A tryptophan on a β-strand is the most distinctive residue of this site on *Pseudomonas aeruginosa* acylphosphatase, a surface that also includes several arginines, acidic side chains and exposed loop backbone. All structures and binding outcomes described here are computational predictions, and none comes from an assay.

Target sequence: MARICLHAYVGGRVQGVGFRQATREEADRLELDGWVRNLDDGRVEVVWEGEEDRAKALERWLGRGPRHAEVSAVEVEQMPLQGIAGFVVRR

Starting antibody Fv: VH: EVQLVQSGAEVKKPGESLKISCKGSGYILADTFFGWVRQMPGKGLEWMGIILPRNSRTRYSPSFQGQVTISADKSITTAYLQWSSLKASDTAMYYCARTDGDDGEGPFDLWGQGTLVTVSS VL: DIVMTQTPLSSPVTLGQPASISCRSSQSLYVFDRPPELSWLQQRPGQPPRLLIYEVSNRASGVPDRFSGSGAGTDFTLKISRVEAEDVGVYYCMQSTRVPYTFGGGTKVEIK

Structure prediction before any mutation:
Amino acid sequence: MARICLHAYVGGRVQGVGFRQATREEADRLELDGWVRNLDDGRVEVVWEGEEDRAKALERWLGRGPRHAEVSAVEVEQMPLQGIAGFVVRR
Amino acid sequence: EVQLVQSGAEVKKPGESLKISCKGSGYILADTFFGWVRQMPGKGLEWMGIILPRNSRTRYSPSFQGQVTISADKSITTAYLQWSSLKASDTAMYYCARTDGDDGEGPFDLWGQGTLVTVSS
Amino acid sequence: DIVMTQTPLSSPVTLGQPASISCRSSQSLYVFDRPPELSWLQQRPGQPPRLLIYEVSNRASGVPDRFSGSGAGTDFTLKISRVEAEDVGVYYCMQSTRVPYTFGGGTKVEIK
């Protein structure tokens, strides 16, 4: 099926709550490639690509996050496929 | 000390199968990828593909898609490269290499010693 | 696929003189607010490749400071300020920004 690439900025209480680790675990479950990192402004940035339905499932998950996160905003855009291998946490 | 130790040289005939290995020893990070690189005699380097053992997700170069299988066993930190039916044109040196998405040392910062595969009738 | 074009093919150099190797990518290697994933590898005769430079300009651990990398846009350069006998070998650029990862064709450095 069609592969898509999505890019998101996640706002709220999202750093220091296991967000990056949980995102990696969820991306692994959904068989998505990409990365997640903390931004200096307190947001989390995520890029992911894979099968469309699975990519959209991660988008929905980002709106919830892990147990201790309080997500207030998810700004998502679609972009061209990036050719990323695997899903990693970045600095 | 972290090392990548590859299985020994192989002499095979066309049509035979082969599975060669690359074992990481020492400390291996959770996000370590293993890559395979071919070098035909007197030629340059060719990226064959890469695997993340954590979840077995694999990406292949288009030139090698369907020609080889890359797999891994995370419990023993070992990656594999496999042919179901070797051709004479598979005669080459095969390197494994490590890529770490976390580490600042960049891709392929550690290389195995190579496995020479010779396929002749 | 990103094509990496490396020049020259062969670089015979007098001992102690500089060498310069160029690598050009067919597409930009710049992704987001990060350095490009452009590496330089050295392969001495009979040995596996060795990482010299990563992310365009960072020397890998244990690499002498006579090796330096630079680049802008799609053009990248490896320089050896004073070639030593141990620098004989083949040098490759590599991009790992996008699958499939690709190498340049190699540049043989030899003492003339």
């Amino acid at each position: 099926m069609a592969r898509i690439c999505l890019h998101a900025y996640v706002g709220g209480r999202v750093q220091g709550v296991g967000f990056r680790q949980a995102t990696r675990e969820e991306a692994d479950r959904l068989e998505l490639d990409g990365w997640v990192r903390n931004l200096d402004d307190g947001r989390v940035e995520v890029v992911w690509e894979g099968e469309e339905d699975r990519a959209k499932a991660l988008e929905r998950w980002l709106g919830r996050g892990p147990r201790h996160a309080e997500v207030s905003a998810v700004e998502v855009e679609q972009m061209p496929l990036q050719g990323i291998a695997g899903f990693v946490v970045r600095r | 000390e972290v090392q990548l130790v590859q299985s020994g040289a192989e002499v095979k005939k066309p049509g035979e199968s082969l599975k060669i290995s690359c074992k990481g020893s020492g400390y291996i990070l959770a996000d370590t990828f293993f890559g395979w690189v071919r070098q035909m005699p007197g030629k340059g380097l060719e990226w064959m593909g890469i695997i993340l053992p954590r979840n077995s997700r694999t990406r292949y170069s288009p030139s090698f898609q369907g020609q080889v299988t890359i797999s891994a066993d995370k419990s023993i930190t070992t990656a594999y490269l496999q042919w179901s039916s070797l051709k004479a044109s598979d005669t080459a040196m095969y390197y494994c290499a490590r890529t770490d998405g976390d580490d600042g040392e960049g891709p392929f910062d550690l290389w195995g010693q190579g496995t020479l595969v010779t396929v002749s009738s | 696929d990103i094509v990496m074009t490396q020049t020259p093919l062969s670089s015979p150099v007098t001992l102690g003189q500089p060498a310069s190797i160029s690598c050009r990518s067919s597409q930009s290697l710049y992704v987001f607010d990060r350095p490009p994933e452009l590496s330089w590898l050295q392969q001495r005769p009979g040995q596996p490749p060795r990482l010299l430079i990563y992310e365009v300009s960072n020397r890998a651990s244990g690499v002498p400071d006579r090796f330096s990398g630079s680049g802008a846009g799609t053009d990248f350069t490896l320089k050896i300020s004073r070639v030593e006998a141990e620098d004989v070998g083949v040098y490759y650029c590599m991009q790992s920004t996008r699958v499939p990862y690709t190498f340049g064709g190699g540049t043989k450095v030899e003492i003339k």

Residues are numbered sequentially along each chain, not by an antibody scheme. At the start, CDR-H1 and CDR-H2 formed salt bridges with target Arg24, Asp28 and Asp33, CDR-L1 lay against target Trp35, and CDR-L3 followed the target loop from Leu81 to Ala85. Each mutant was made from, and compared with, the best design so far, called the working design.

## Mutant 1: heavy-chain Arg57

Mutating heavy-chain Arg57 to Asn in CDR-H2 gave a far lower predicted affinity. The arginine had formed a salt bridge with target Asp33 and rested against target Glu31, hydrogen-bonding to its backbone. The mutant could not be placed reliably, perhaps because short, neutral asparagine supplies neither the reach nor the charge.

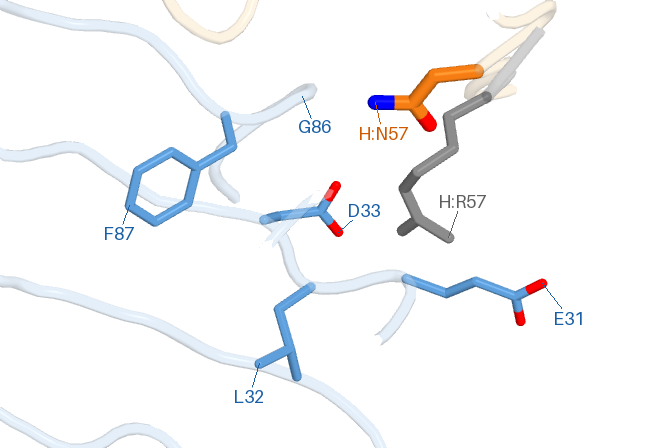
Heavy-chain Arg57 (gray) to Asn (orange), overlaid on the earlier pose, with target residues including Glu31 and Asp33 in blue. Only one of the repeated predictions is pictured each time, with dashes for its possible hydrogen bonds; only those that persist from model to model count as bonds in the text.

## Mutant 2: heavy-chain Asp102

With heavy-chain Asp102 changed to Ser in CDR-H3, the Fv was predicted to bind better and became the working design. Both residues only grazed target Val89 and Arg91, and light-chain Arg98 lost a hydrogen bond to the backbone of target Gln82. These contacts do not explain the gain.

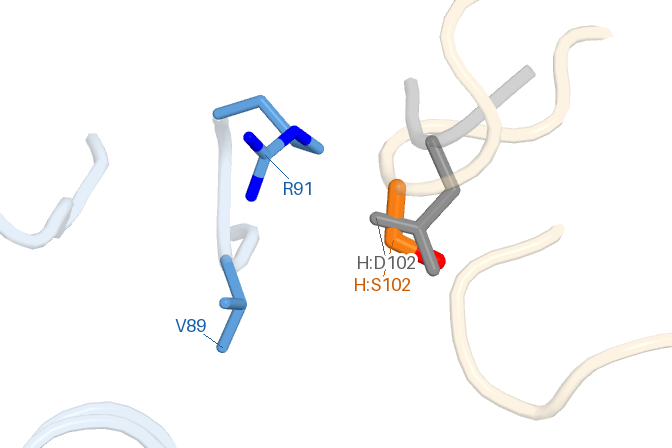
Heavy-chain Asp102 to Ser, with target Val89 and Arg91.

## Mutant 3: heavy-chain Asp31

Heavy-chain Asp31 to Asn in CDR-H1 left predicted affinity about the same and was not kept. A salt bridge with target Arg24 became a hydrogen bond, while light-chain Arg34 gained contact with target Arg90. The similarly sized amide apparently served as an adequate partner for target Arg24.

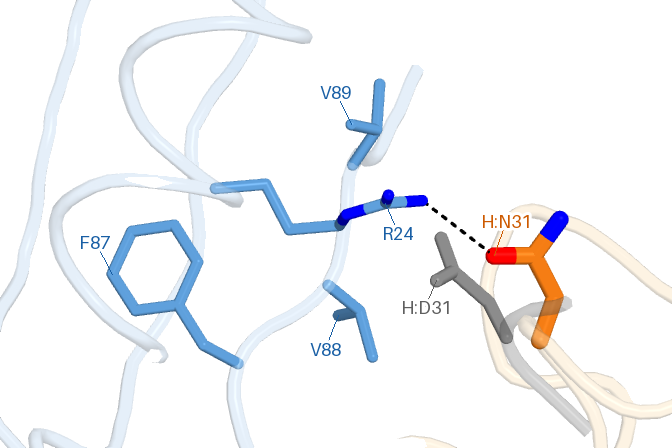
Heavy-chain Asp31 to Asn, with target Arg24, Val88 and Val89.

## Mutant 4: CDR-H2 and CDR-L1

Heavy-chain Ile50 to Val, combined with light-chain Phe32 to Tyr and Asp33 to Lys, was predicted to bind far worse. The pose shifted, and the tyrosine lay against target Glu77, away from the patch of target His7, Trp35, Val47 and Met79 that phenylalanine had covered. The lysine traded aspartate's salt bridge to target Arg37 for one to target Glu75 and also met target Tyr9. Heavy-chain position 50 remained peripheral.

Despite some new packing elsewhere, heavy-chain Asn55 and light-chain Val99 lost their hydrogen bonds to the target. The altered CDR-L1 may have drawn the Fv out of register.

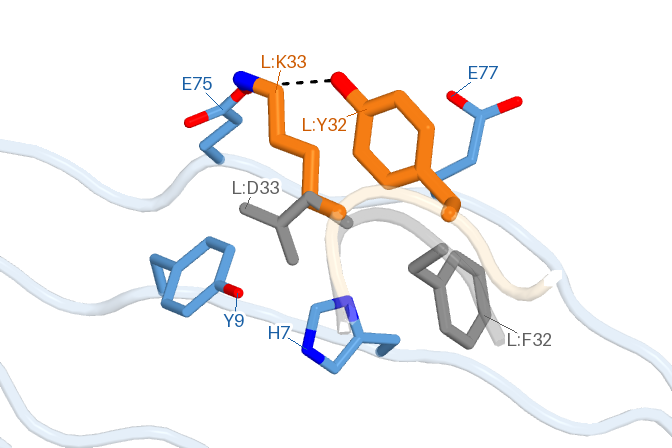
Light-chain Phe32 to Tyr and Asp33 to Lys, with the earlier binder overlaid on the new pose beside target His7, Tyr9, Glu75 and Glu77.

## Mutant 5: light-chain Phe32

For light-chain Phe32 to Leu, predicted affinity was higher, and the mutation was carried forward. Leucine stayed against target His7, Trp35 and Met79 but no longer reached Val47, and light-chain Arg34 gained contact with target Arg90. A smaller hydrophobic side chain may fit this largely nonpolar patch more comfortably.

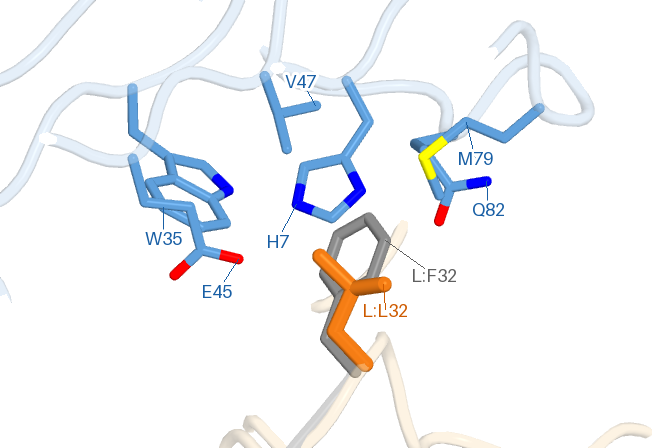
Light-chain Phe32 to Leu, with target His7, Trp35, Val47 and Met79.

## Mutant 6: CDR-H2 and CDR-L1

Heavy-chain Ile50 to Val was joined by light-chain Val31 to Ile and Leu32 to Gln, and predicted affinity was far lower. No dependable pose emerged. Polar glutamine in place of the leucine on target His7, Trp35 and Met79 is a plausible cause, since the other two mutations were conservative and peripheral, but it was not tested alone.

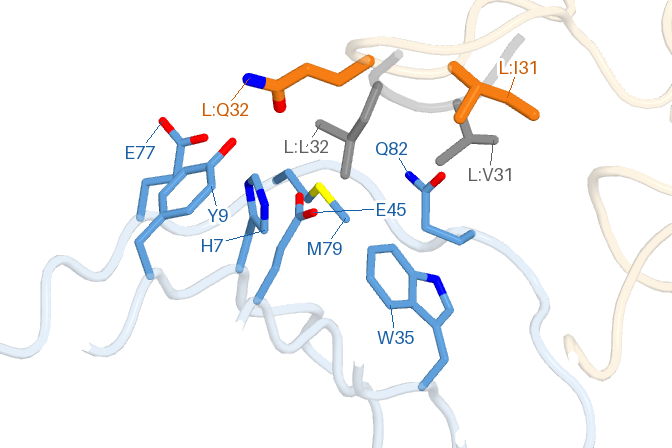
Light-chain Leu32 to Gln and Val31 to Ile, with target His7, Trp35, Met79 and Gln82.

## Mutant 7: light-chain Val31

The light-chain Val31 to Thr mutant was predicted to bind worse. Valine had only brushed target Met79 and Gln82, and threonine made no lasting contact. However, light-chain Leu32 came away from target Trp35, and light-chain Arg98 stopped packing against target Gln82, suggesting that the nonpolar valine helped to position its neighbours.

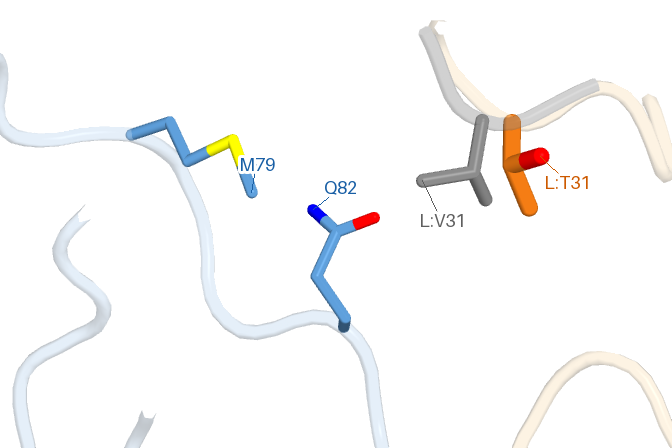
Light-chain Val31 to Thr, with target Met79 and Gln82.

## Mutant 8: CDR-H3, CDR-L1 and CDR-L2

Together, heavy-chain Asp103 to Glu, light-chain Arg34 to Asp and light-chain Glu55 to Trp lowered predicted affinity. The new aspartate formed salt bridges with target Arg37 and Arg90 but lacked arginine's packing against target Trp35 and Arg90. Light-chain Asp33 lost its own bridge to target Arg37, and heavy-chain position 103 let go of target Arg91. Neither residue at light-chain position 55 engaged the target. The new charge pairs apparently did not offset the losses.

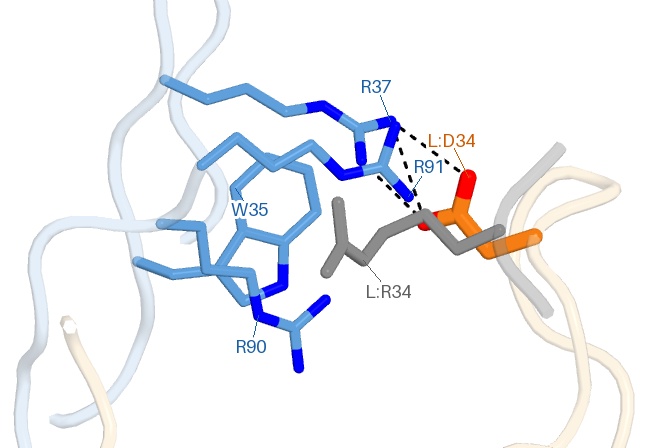
Light-chain Arg34 to Asp, with target Trp35, Arg37 and Arg90.

## Mutant 9: heavy-chain Thr32

After heavy-chain Thr32 was changed to Leu in CDR-H1, predicted affinity was essentially unchanged, and the working design kept threonine. Neither side chain made a persistent contact with the target, which may explain the tolerance.

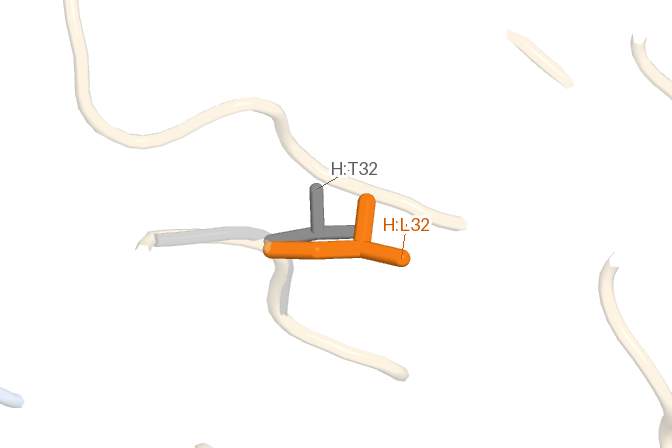
Heavy-chain Thr32 to Leu, with no target residue near enough to draw.

## Mutant 10: heavy-chain Leu52

Heavy-chain Leu52 to Glu in CDR-H2 was predicted to bind worse. Leucine had merely skimmed target Gly86, whereas glutamate brought a negative charge close to target Asp28. Heavy-chain Phe33 lost contact with target Ala85, and heavy-chain Arg54 lost both its packing against target Arg24 and its hydrogen bond to the backbone of target Phe87. Repulsion between the acids probably unsettled these neighbours.

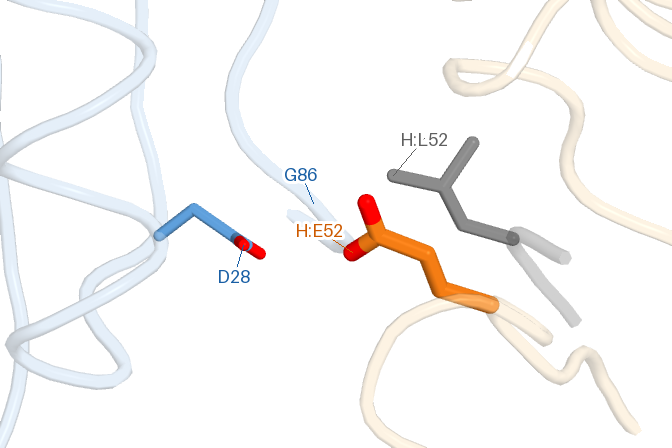
Heavy-chain Leu52 to Glu, with target Asp28 and Gly86.

## Mutant 11: CDR-H1, CDR-H3 and CDR-L1

Heavy-chain Asp31 to Asn and Ser102 to Asp, with light-chain Arg34 to Lys, gave a far lower predicted affinity. The complex could not be modelled reliably. The first mutation had been neutral alone, and the second reversed an earlier gain. The third kept the charge but removed arginine's flat guanidinium group, which may suit packing against target Trp35. Their contributions could not be separated.

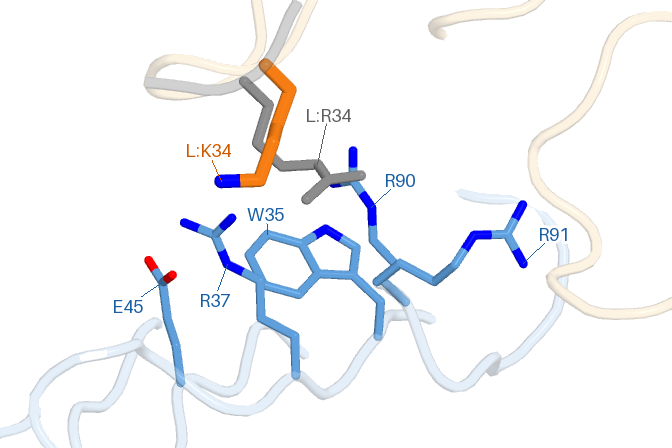
Light-chain Arg34 to Lys, with target Trp35, Arg37 and Arg90.

## Mutant 12: CDR-H3, CDR-L1 and CDR-L3

A mutant carrying heavy-chain Ser102 to Asn, light-chain Arg34 to Tyr and light-chain Thr97 to Leu was predicted to bind far worse. Tyrosine lay against target Trp35, Arg37 and Arg90 and hydrogen-bonded to Arg37, while the other two positions remained marginal. Elsewhere, light-chain Leu32 lost contact with target Met79, and heavy-chain Asp103 lost its salt bridge to target Arg91. These changes do not clearly account for so large a drop.

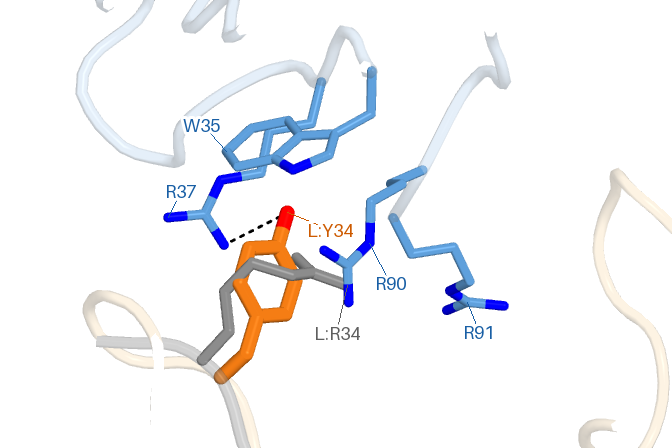
Light-chain Arg34 to Tyr, with target Trp35, Arg37 and Arg90.

## Mutant 13: heavy-chain Gly101

Changing heavy-chain Gly101 to Leu in CDR-H3 made no appreciable difference to predicted affinity, and glycine was retained. Glancing contacts with target Val88 and Val89 became equally faint ones with Val88 and Arg90. Heavy-chain Asp103 lost its packing and salt bridge with target Arg91, suggesting that this pairing was dispensable.

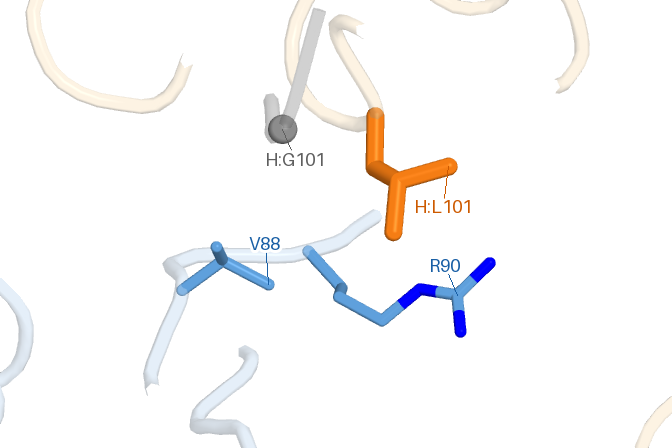
Heavy-chain Gly101 to Leu, with target Val88 and Arg90.

## Mutant 14: CDR-H2 and CDR-L1

When heavy-chain Arg57 to Met was combined with light-chain Leu32 to Arg and Arg34 to Glu, predicted affinity was far lower. No trustworthy pose was obtained. Methionine cannot form the salt bridge with target Asp33, a charge replaced the leucine on the nonpolar patch, and the arginine that had lain against target Trp35 was gone. Any of these could have contributed.

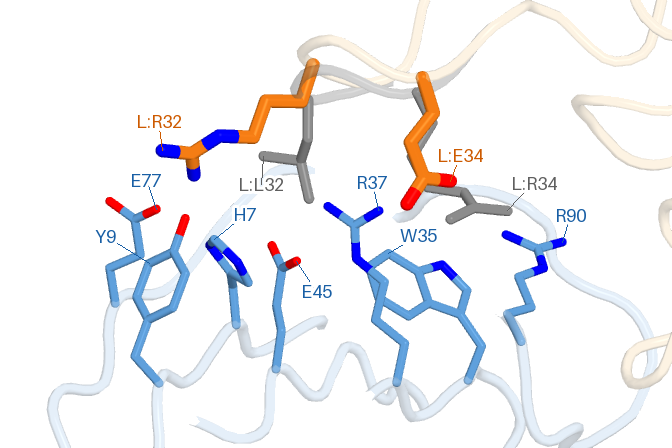
Light-chain Leu32 to Arg and Arg34 to Glu, overlaid on the earlier pose, with target His7, Trp35, Arg37 and Arg90.

## Mutant 15: light-chain Arg34

On its own, light-chain Arg34 to Ser lowered predicted affinity. Serine hydrogen-bonded to target Arg90 but gave up the packing against target Trp35 and Arg90. Elsewhere, light-chain Arg98 gained a hydrogen bond to target Gln82, and heavy-chain Asp103 lost packing against target Arg91. Arginine's long side chain seemed worth more than relief from the nearby positive charges of target Arg37 and Arg90.

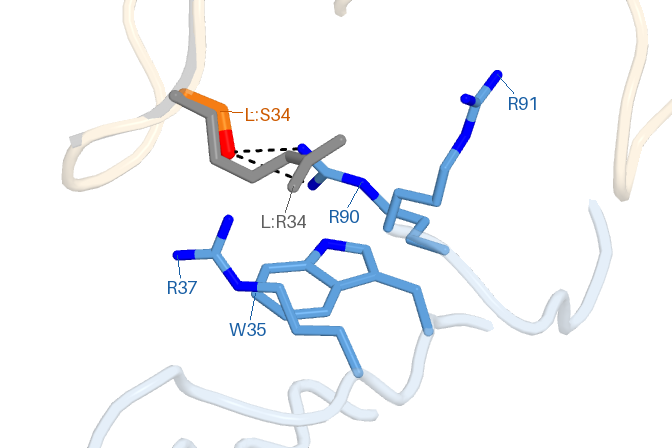
Light-chain Arg34 to Ser, with target Trp35, Arg37 and Arg90.

## Mutant 16: heavy-chain Asn55

With heavy-chain Asn55 mutated to Lys in CDR-H2, the Fv was predicted to bind far worse. Asparagine had hydrogen-bonded to Asp28 on the target helix, whereas lysine rested against it without forming a salt bridge. Heavy-chain Asp103 also lost its packing and bridge with target Arg91. Because heavy-chain Arg54 already paired with target Asp28, a compact hydrogen-bond donor may fit better here than another long cation.

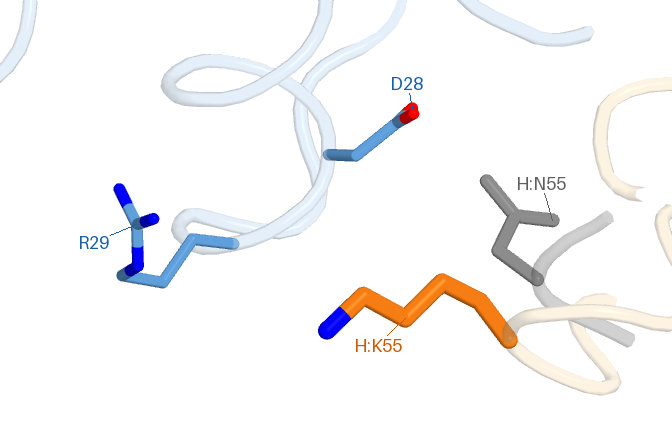
Heavy-chain Asn55 to Lys, with target Asp28 and Arg29.

## Mutant 17: CDR-H1 and CDR-H3

Three heavy-chain mutations, Thr32 to Leu, Asp103 to Arg and Glu105 to Pro, gave a higher predicted affinity and were all kept. Arginine lay against target Arg91 despite their like charges and the loss of aspartate's salt bridge. Proline brushed target Arg90, where glutamate had made no lasting contact, and leucine, neutral when tested alone, stayed clear of the target.

Light-chain Arg34 lost its packing against target Arg90, but heavy-chain Asp31 gained a hydrogen bond to the backbone of target Val89, and heavy-chain Ser102 paired backbone to backbone with target Arg91. The CDR-H3 mutations may have reshaped the loop to fit the target's C-terminus, although neither was isolated.

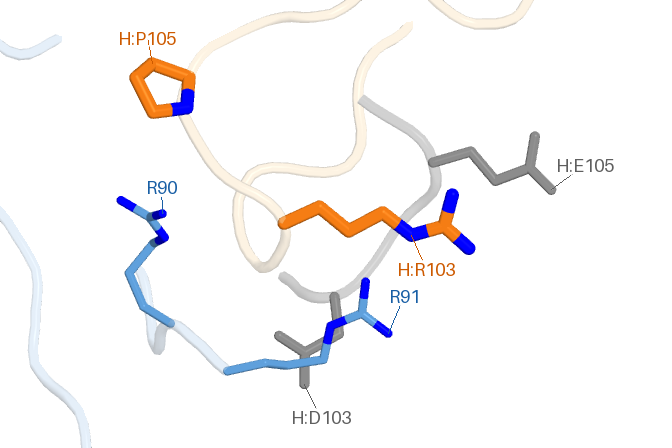
Heavy-chain Asp103 to Arg and Glu105 to Pro, with target Arg90 and Arg91.

## The resulting design

Mutant 17 was the best overall and was predicted to bind far better than the starting Fv, with a confidently modelled interface. It carried heavy-chain Thr32 to Leu, Asp102 to Ser, Asp103 to Arg and Glu105 to Pro, plus light-chain Phe32 to Leu.

Final sequence: VH: EVQLVQSGAEVKKPGESLKISCKGSGYILADLFFGWVRQMPGKGLEWMGIILPRNSRTRYSPSFQGQVTISADKSITTAYLQWSSLKASDTAMYYCARTDGSRGPGPFDLWGQGTLVTVSS VL: DIVMTQTPLSSPVTLGQPASISCRSSQSLYVLDRPPELSWLQQRPGQPPRLLIYEVSNRASGVPDRFSGSGAGTDFTLKISRVEAEDVGVYYCMQSTRVPYTFGGGTKVEIK

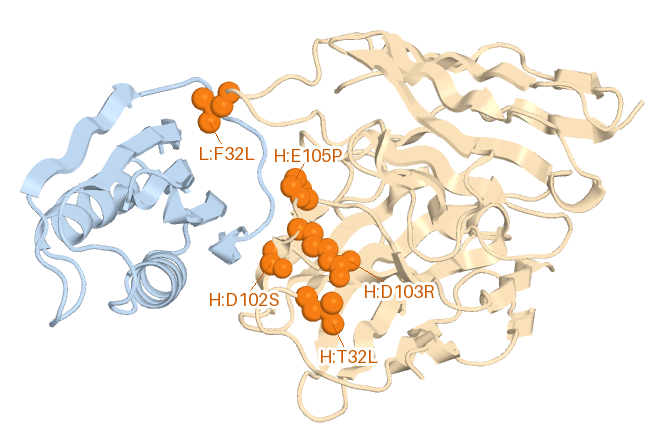
The final complex, with the target in pale blue, the binder in pale orange and side chains that differ from the start as orange spheres.

## What the predictions favored

Opposite target Asp28 and Asp33, the predictions favored a basic, hydrogen-bonding CDR-H2, with heavy-chain Arg57 and Asn55 alongside the unvaried Arg54 and Arg59. Around target Trp35, they favored nonpolar light-chain Val31 and Leu32 and the long Arg34, while light-chain Glu37 paired with target Arg90. Target Arg24 accepted Asp or Asn at heavy-chain position 31, and the target's C-terminus was best matched by a small, neutral heavy-chain Ser102 accompanied by Arg103 and Pro105. Heavy-chain Phe33 and light-chain Arg98 and Val99, also unvaried, held the target stretch from Leu81 to Val88.

The predictions disfavored an acid at heavy-chain position 52, lysine at 55 and loss of the arginine at 57. On the light chain, they disfavored threonine at 31, serine at 34 and, in combined mutants only, polar or charged residues at 32. Charge matching alone was a poor guide, and predicted affinity generally fared better when the packing on target Trp35 and the CDR-H2 network both stayed intact.